User: The target is a bacterial universal stress protein.

Target sequence: MFKKILIVVDNSEVMKDAVEYTTTLFPDAFFYLFSIINLGSFSGFYTKAVYKEMNQLSQETFLMLEGLLEKKSIQFTTETEVGDPVSEVLSFARNNGVDLIVMETHAGITANKIKLGKTTFSMIMHSSIPVLLLGEDLKPNPSPRILHPTTGSKYSELATQITGEVAAQWKSTIDVLVLSGDKESVKTRVEGILANSKAKGNFSFAEHGKEVSSVISQASNADIIIGSRGSPRKSYKLRFIFRPLALDPHIRLIVAFLPKPFLLVCD

Starting nanobody, numbered sequentially: DVQLQASGGGSVQAGGSLRLSCVASQNIVGTVQMGWYRQVPGSQRERVALIYRDRINYAGSVEGRFTISRDNAKNSIYLQMNNLKPEDSAVYYCRANLDWLYWGQGTQVTVSS

All structures and outcomes here are computed, with no lab measurement behind them.

Is it true that Arg53Leu with Asn97Asp would leave binding unaffected?

Reply: No, predicted binding drops. The binder's Asn97, in CDR3, hydrogen-bonds to target Tyr51 and Asn55, while Arg53 in CDR2 only grazes target Leu63. Aspartate's side chain cannot donate hydrogen bonds, which may matter, but the mutant has no reliable pose and either mutation could be responsible.

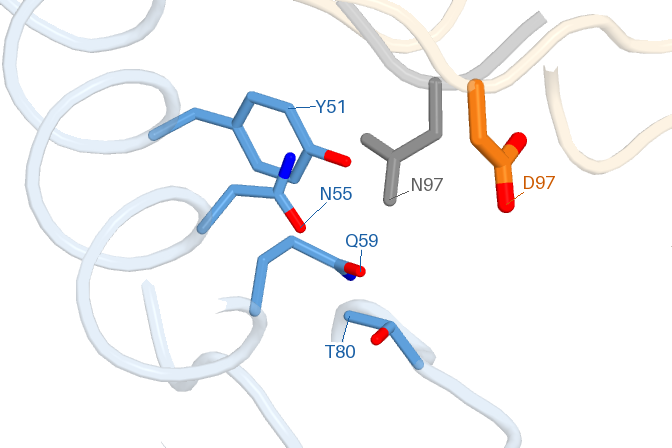
Asn97Asp near target Tyr51, Asn55, Gln59 and Thr80, with the old side chain gray, the new one orange and target residues blue. Only one of the repeated predictions is pictured each time, with dashes for its possible hydrogen bonds; the text goes by what most predictions agree on, which may be fewer bonds.

User: Can you tell me whether Asp99Asn with Tyr102Asn improves or worsens binding?

Reply: It worsens predicted binding. In CDR3, Asp99 rests against target Lys52 and Tyr102 hydrogen-bonds to target Lys48. The new contacts are uncertain, but losing a negative charge near lysine or shortening residue 102 could each hurt.

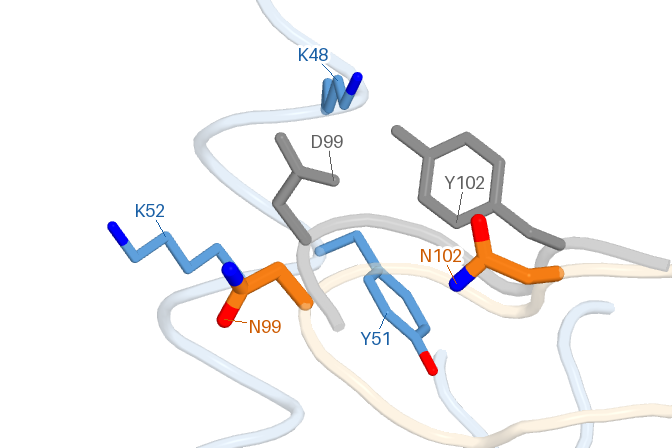
Asp99Asn and Tyr102Asn near target Lys48, Tyr51 and Lys52.

User: Would swapping the working design for the Asp99Leu mutant improve our hit?

Reply: No, it is a predicted setback. Leucine's placement is unresolved, but the loss suggests that Asp99 offers target Lys52 more than packing, perhaps a favorable charge.

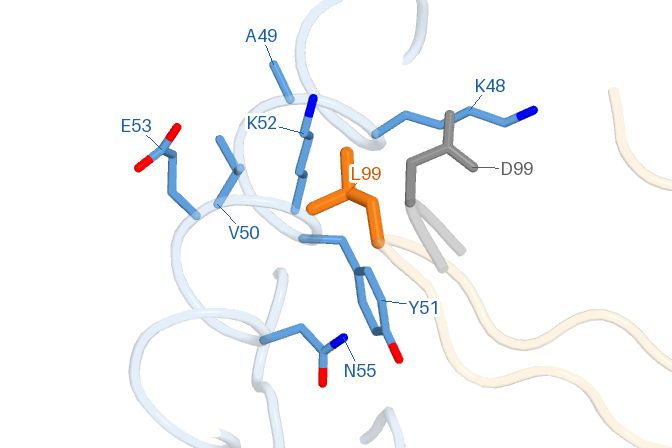
Asp99Leu overlaid on the earlier pose, near target Lys48, Tyr51 and Lys52.

User: What does Arg95Met do to affinity?

Reply: It lowers predicted affinity. Arg95 in CDR3 forms a salt bridge with target Glu79 and a hydrogen bond to the backbone of target Thr80. Methionine can replace neither, which probably explains the loss, though the mutant's pose is uncertain.

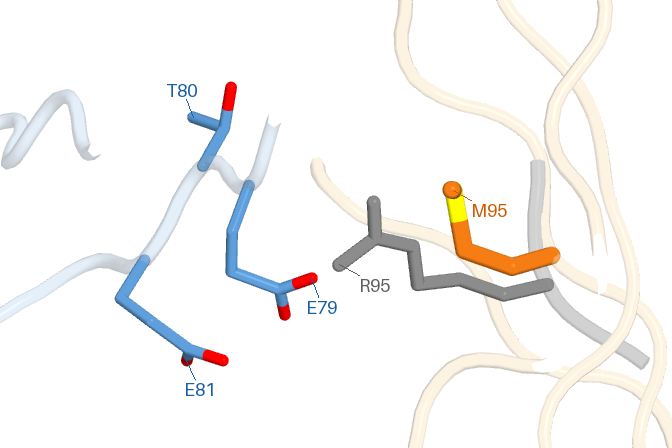
Arg95Met near target Glu79, Thr80 and Glu81.

User: Does Arg55Asn render the binder less effective?

Reply: Yes, it is predicted to be less effective. Arg55 in CDR2 forms a salt bridge with Glu70 on a target helix. No dependable pose emerges, but asparagine presumably lacks the reach and charge this site favors.

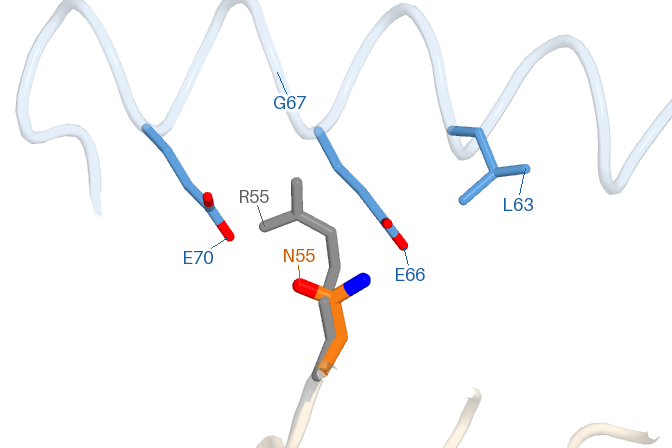
Arg55Asn overlaid on the earlier pose, near target Glu66 and Glu70.

User: True or false: Gln33Met with Leu101Val would cost some binding.

Reply: True, the predictions show a loss. Gln33 in CDR1 brushes target Thr78, and Leu101 in CDR3 lies against target Tyr51 and Val82. The shorter valine might loosen that hydrophobic contact, but the new contacts are unknown and Met33 could also contribute.

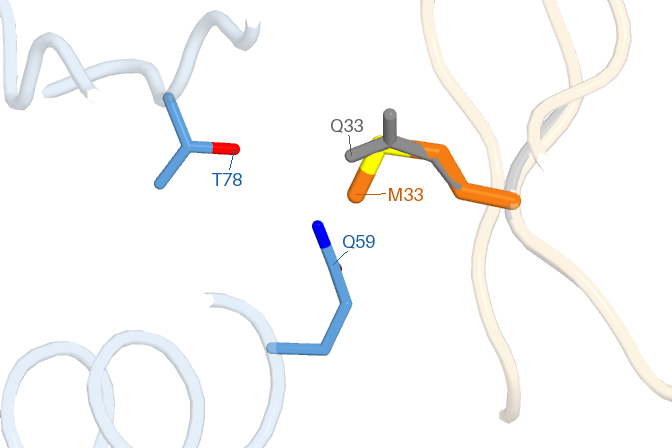
Gln33Met overlaid on the earlier pose, near target Gln59 and Thr78.

User: Is it true that Gln33Asn with Leu98Ala would leave binding unaffected?

Reply: Yes, predicted binding is essentially unchanged. Gln33 has little contact to lose, and Leu98 in CDR3 hydrogen-bonds to target Asn55 through its backbone, which alanine could also do. The pose is too uncertain to confirm this, and the starting sequence remains the working design.

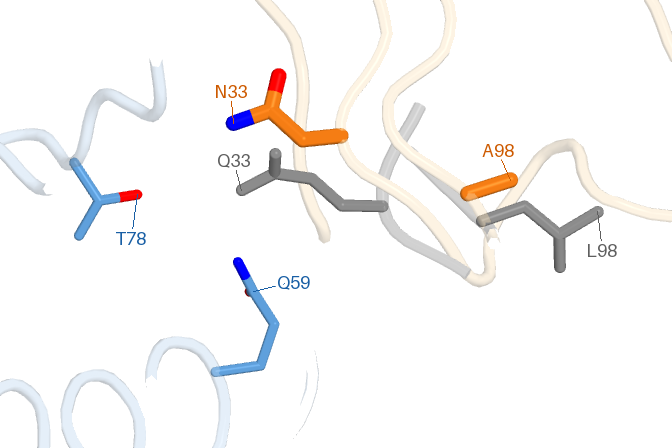
Leu98Ala and Gln33Asn, with target Gln59 and Thr78.

User: Can you tell me whether Asn57His improves or worsens binding?

Reply: It greatly improves predicted binding. Asn57 in CDR2 only skims target Phe76 and Thr77, whereas histidine packs against Thr77. The binder's framework Arg47 also gains a salt bridge with target Glu79 and a hydrogen bond to the backbone of target Thr78. The larger, flat ring may seat the binder better along this strand. This mutant becomes the working design.

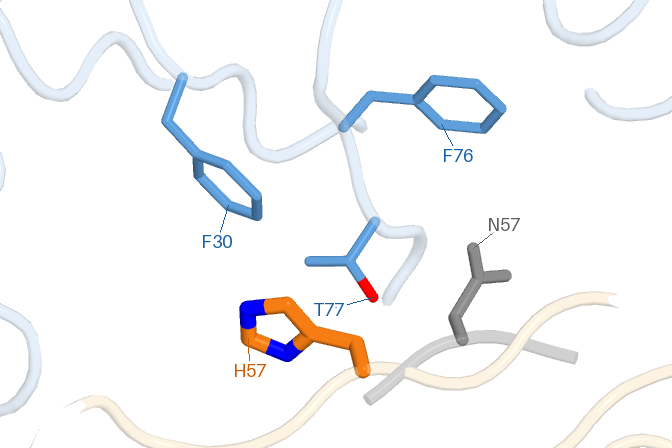
Asn57His near target Phe30, Phe76 and Thr77.

User: Would swapping that for the Asp99Glu plus Leu101Glu mutant improve our hit?

Reply: No, it is a large predicted setback. Asp99 sits against target Lys52, and Leu101 against target Tyr51, Glu81 and Val82. The mutant cannot be placed reliably. Glu101 would put a negative charge beside Glu81 and a hydrophobic patch, a plausible clash, though the longer Glu99 may hurt too.

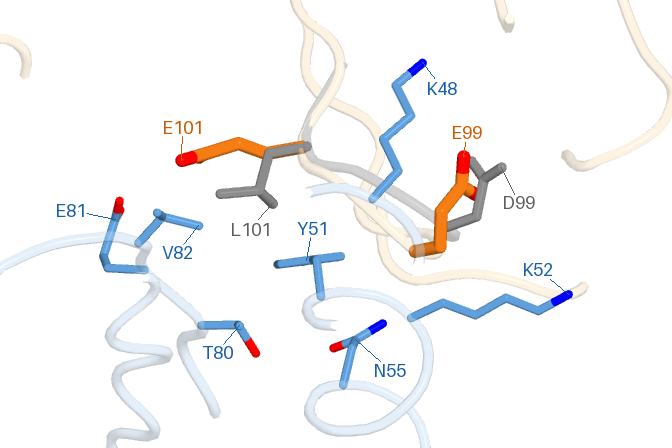
Asp99Glu and Leu101Glu overlaid on the earlier pose, near target Tyr51, Lys52, Glu81 and Val82.

User: What does Asn97Met do to affinity?

Reply: It sharply lowers predicted affinity. Methionine cannot reproduce Asn97's hydrogen bonds to target Tyr51 and Asn55. Its own contacts are unclear, but this result and the earlier Asp97 mutant are both consistent with a preference for a small, neutral amide.

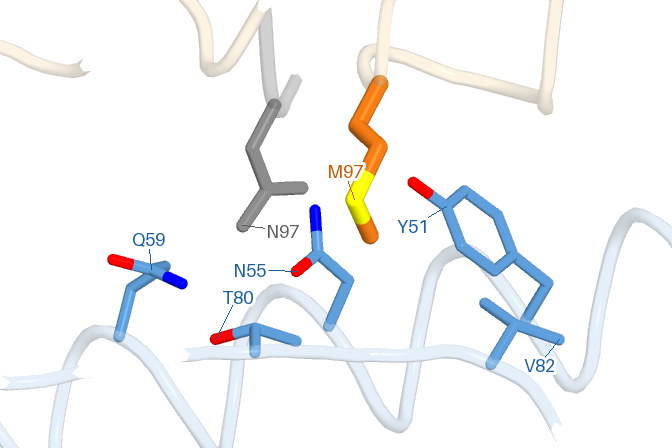
Asn97Met near target Tyr51, Asn55 and Thr80.

User: Does Trp100Phe with Leu101Ile render the binder less effective?

Reply: Yes, far less effective in the predictions. Trp100 in CDR3 nestles against target Leu39, Thr47, Lys48 and Tyr51, with Leu101 covering the neighboring patch. Both replacements are hydrophobic, so size or shape probably matters, but no trustworthy pose shows which mutation is at fault.

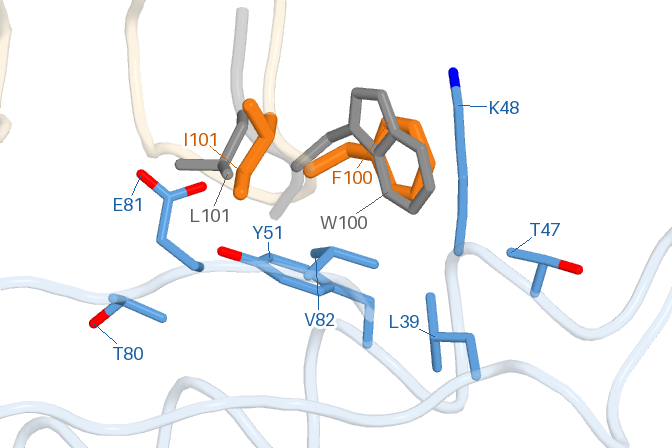
Trp100Phe and Leu101Ile near target Leu39, Thr47, Lys48, Tyr51 and Val82.

User: True or false: Asp99Val would cost some binding.

Reply: True, and the predicted loss is large. Valine's contacts are unresolved, but like leucine it removes the charge beside target Lys52. Hydrophobic side chains appear to suit this position poorly.

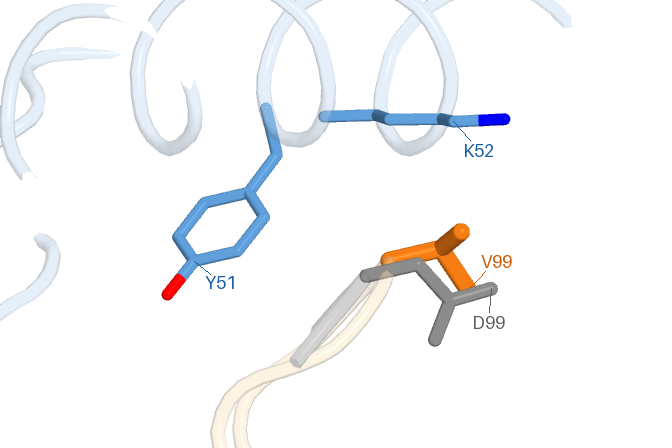
Asp99Val near target Tyr51 and Lys52.

User: Is it true that Leu50Val with Tyr102Phe would leave binding unaffected?

Reply: No, predicted binding rises substantially. Leu50 in CDR2 grazes target Thr77 and Thr78, and valine grazes only Thr77. Tyr102 by now makes just glancing contact with target Lys48, as does phenylalanine. These contacts don't explain the gain, although the binder's His57 newly packs against target Tyr32, hinting at a better fit nearby. Neither mutation can be credited alone, and both enter the working design.

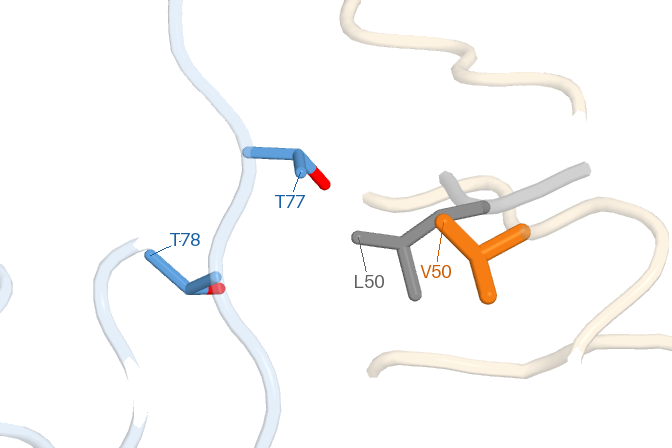
Leu50Val near target Thr77 and Thr78.

User: Can you tell me whether Leu98Tyr with Trp100Asp improves or worsens binding?

Reply: It greatly worsens predicted binding. Tyr98 keeps the backbone hydrogen bond to target Asn55. However, where Trp100 lies against target Leu39, Lys48 and Tyr51, aspartate reaches only Tyr51. The binder's Arg47 gains packing with target Glu79 and Phe92, and its Asn97 gains a hydrogen bond to target Thr80, but these evidently don't compensate. Losing the large ring is the likelier cause, though it is not tested alone.

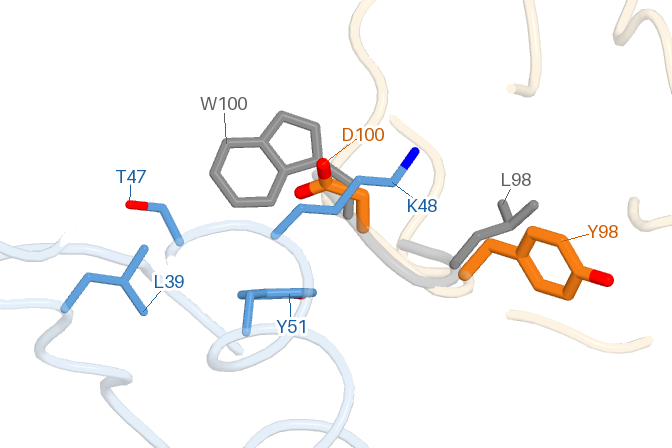
Trp100Asp and Leu98Tyr, with target Leu39, Thr47, Lys48 and Tyr51.

User: Would swapping the working design for the Tyr52Arg plus Leu98Ala mutant improve our hit?

Reply: Yes, it is a predicted improvement. Tyr52 in CDR2 has no consistent contact, whereas arginine hydrogen-bonds to target Gln59 and forms a salt bridge with target Glu66. The binder's Arg55 loses its own bridge to Glu66, and Ala98 retains the backbone bond to target Asn55. The new arginine contacts plausibly drive the gain, but alanine may contribute. Both mutations are kept.

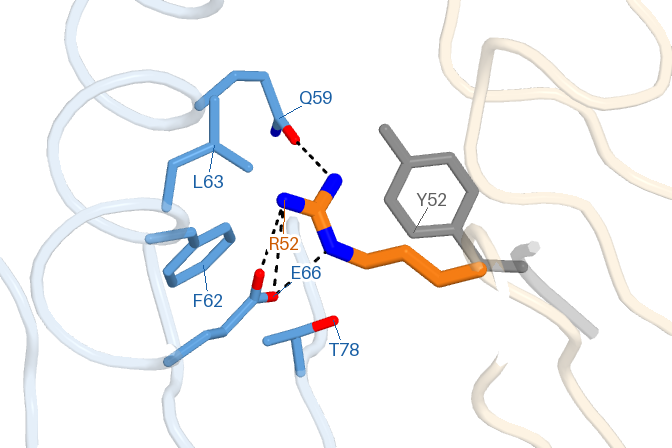
Tyr52Arg near target Gln59, Phe62, Leu63 and Glu66.

User: Which design is best overall, and what does this target want?

Reply: The best carries Leu50Val, Tyr52Arg, Asn57His, Leu98Ala and Tyr102Phe. It is predicted to bind far better than the starting nanobody, with a confidently modelled interface.

Final sequence: DVQLQASGGGSVQAGGSLRLSCVASQNIVGTVQMGWYRQVPGSQRERVAVIRRDRIHYAGSVEGRFTISRDNAKNSIYLQMNNLKPEDSAVYYCRANADWLFWGQGTQVTVSS

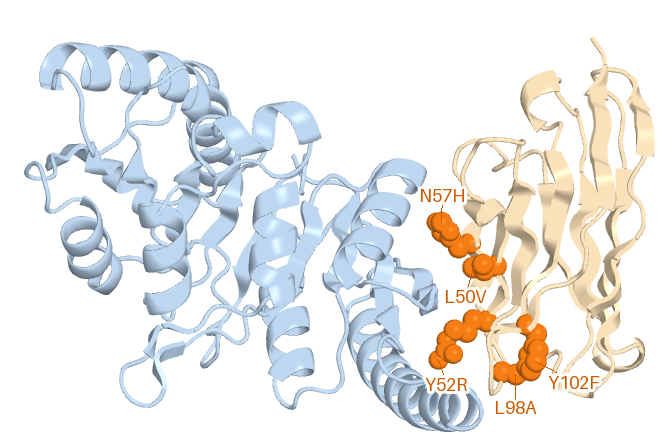
The final complex, with the target pale blue, the binder pale orange and side chains that differ from the start as orange spheres.

The predictions favor arginines facing the target's glutamates. Binder Arg47 and Arg95 pair with Glu79, Arg95 also with Glu81, Arg52 and Arg53 with Glu66, and Arg55 with Glu70. They also favor a ring at binder position 57, where histidine meets target Phe30, Tyr32 and Thr77.

In CDR3, they favor Asn97 for hydrogen bonds to target Tyr51, Asn55 and Thr80, and Asp99 beside target Lys52. Bulky Trp100 and Leu101 cover the patch around target Tyr51, although the evidence for them comes from paired mutations. Position 98 bonds through its backbone, so alanine suffices.

The changes to avoid, according to the predictions, are removing the charge at binder positions 55 or 95, putting hydrophobic residues at 97 or 99, and probably shrinking, reshaping or adding negative charge to the pair at 100 and 101.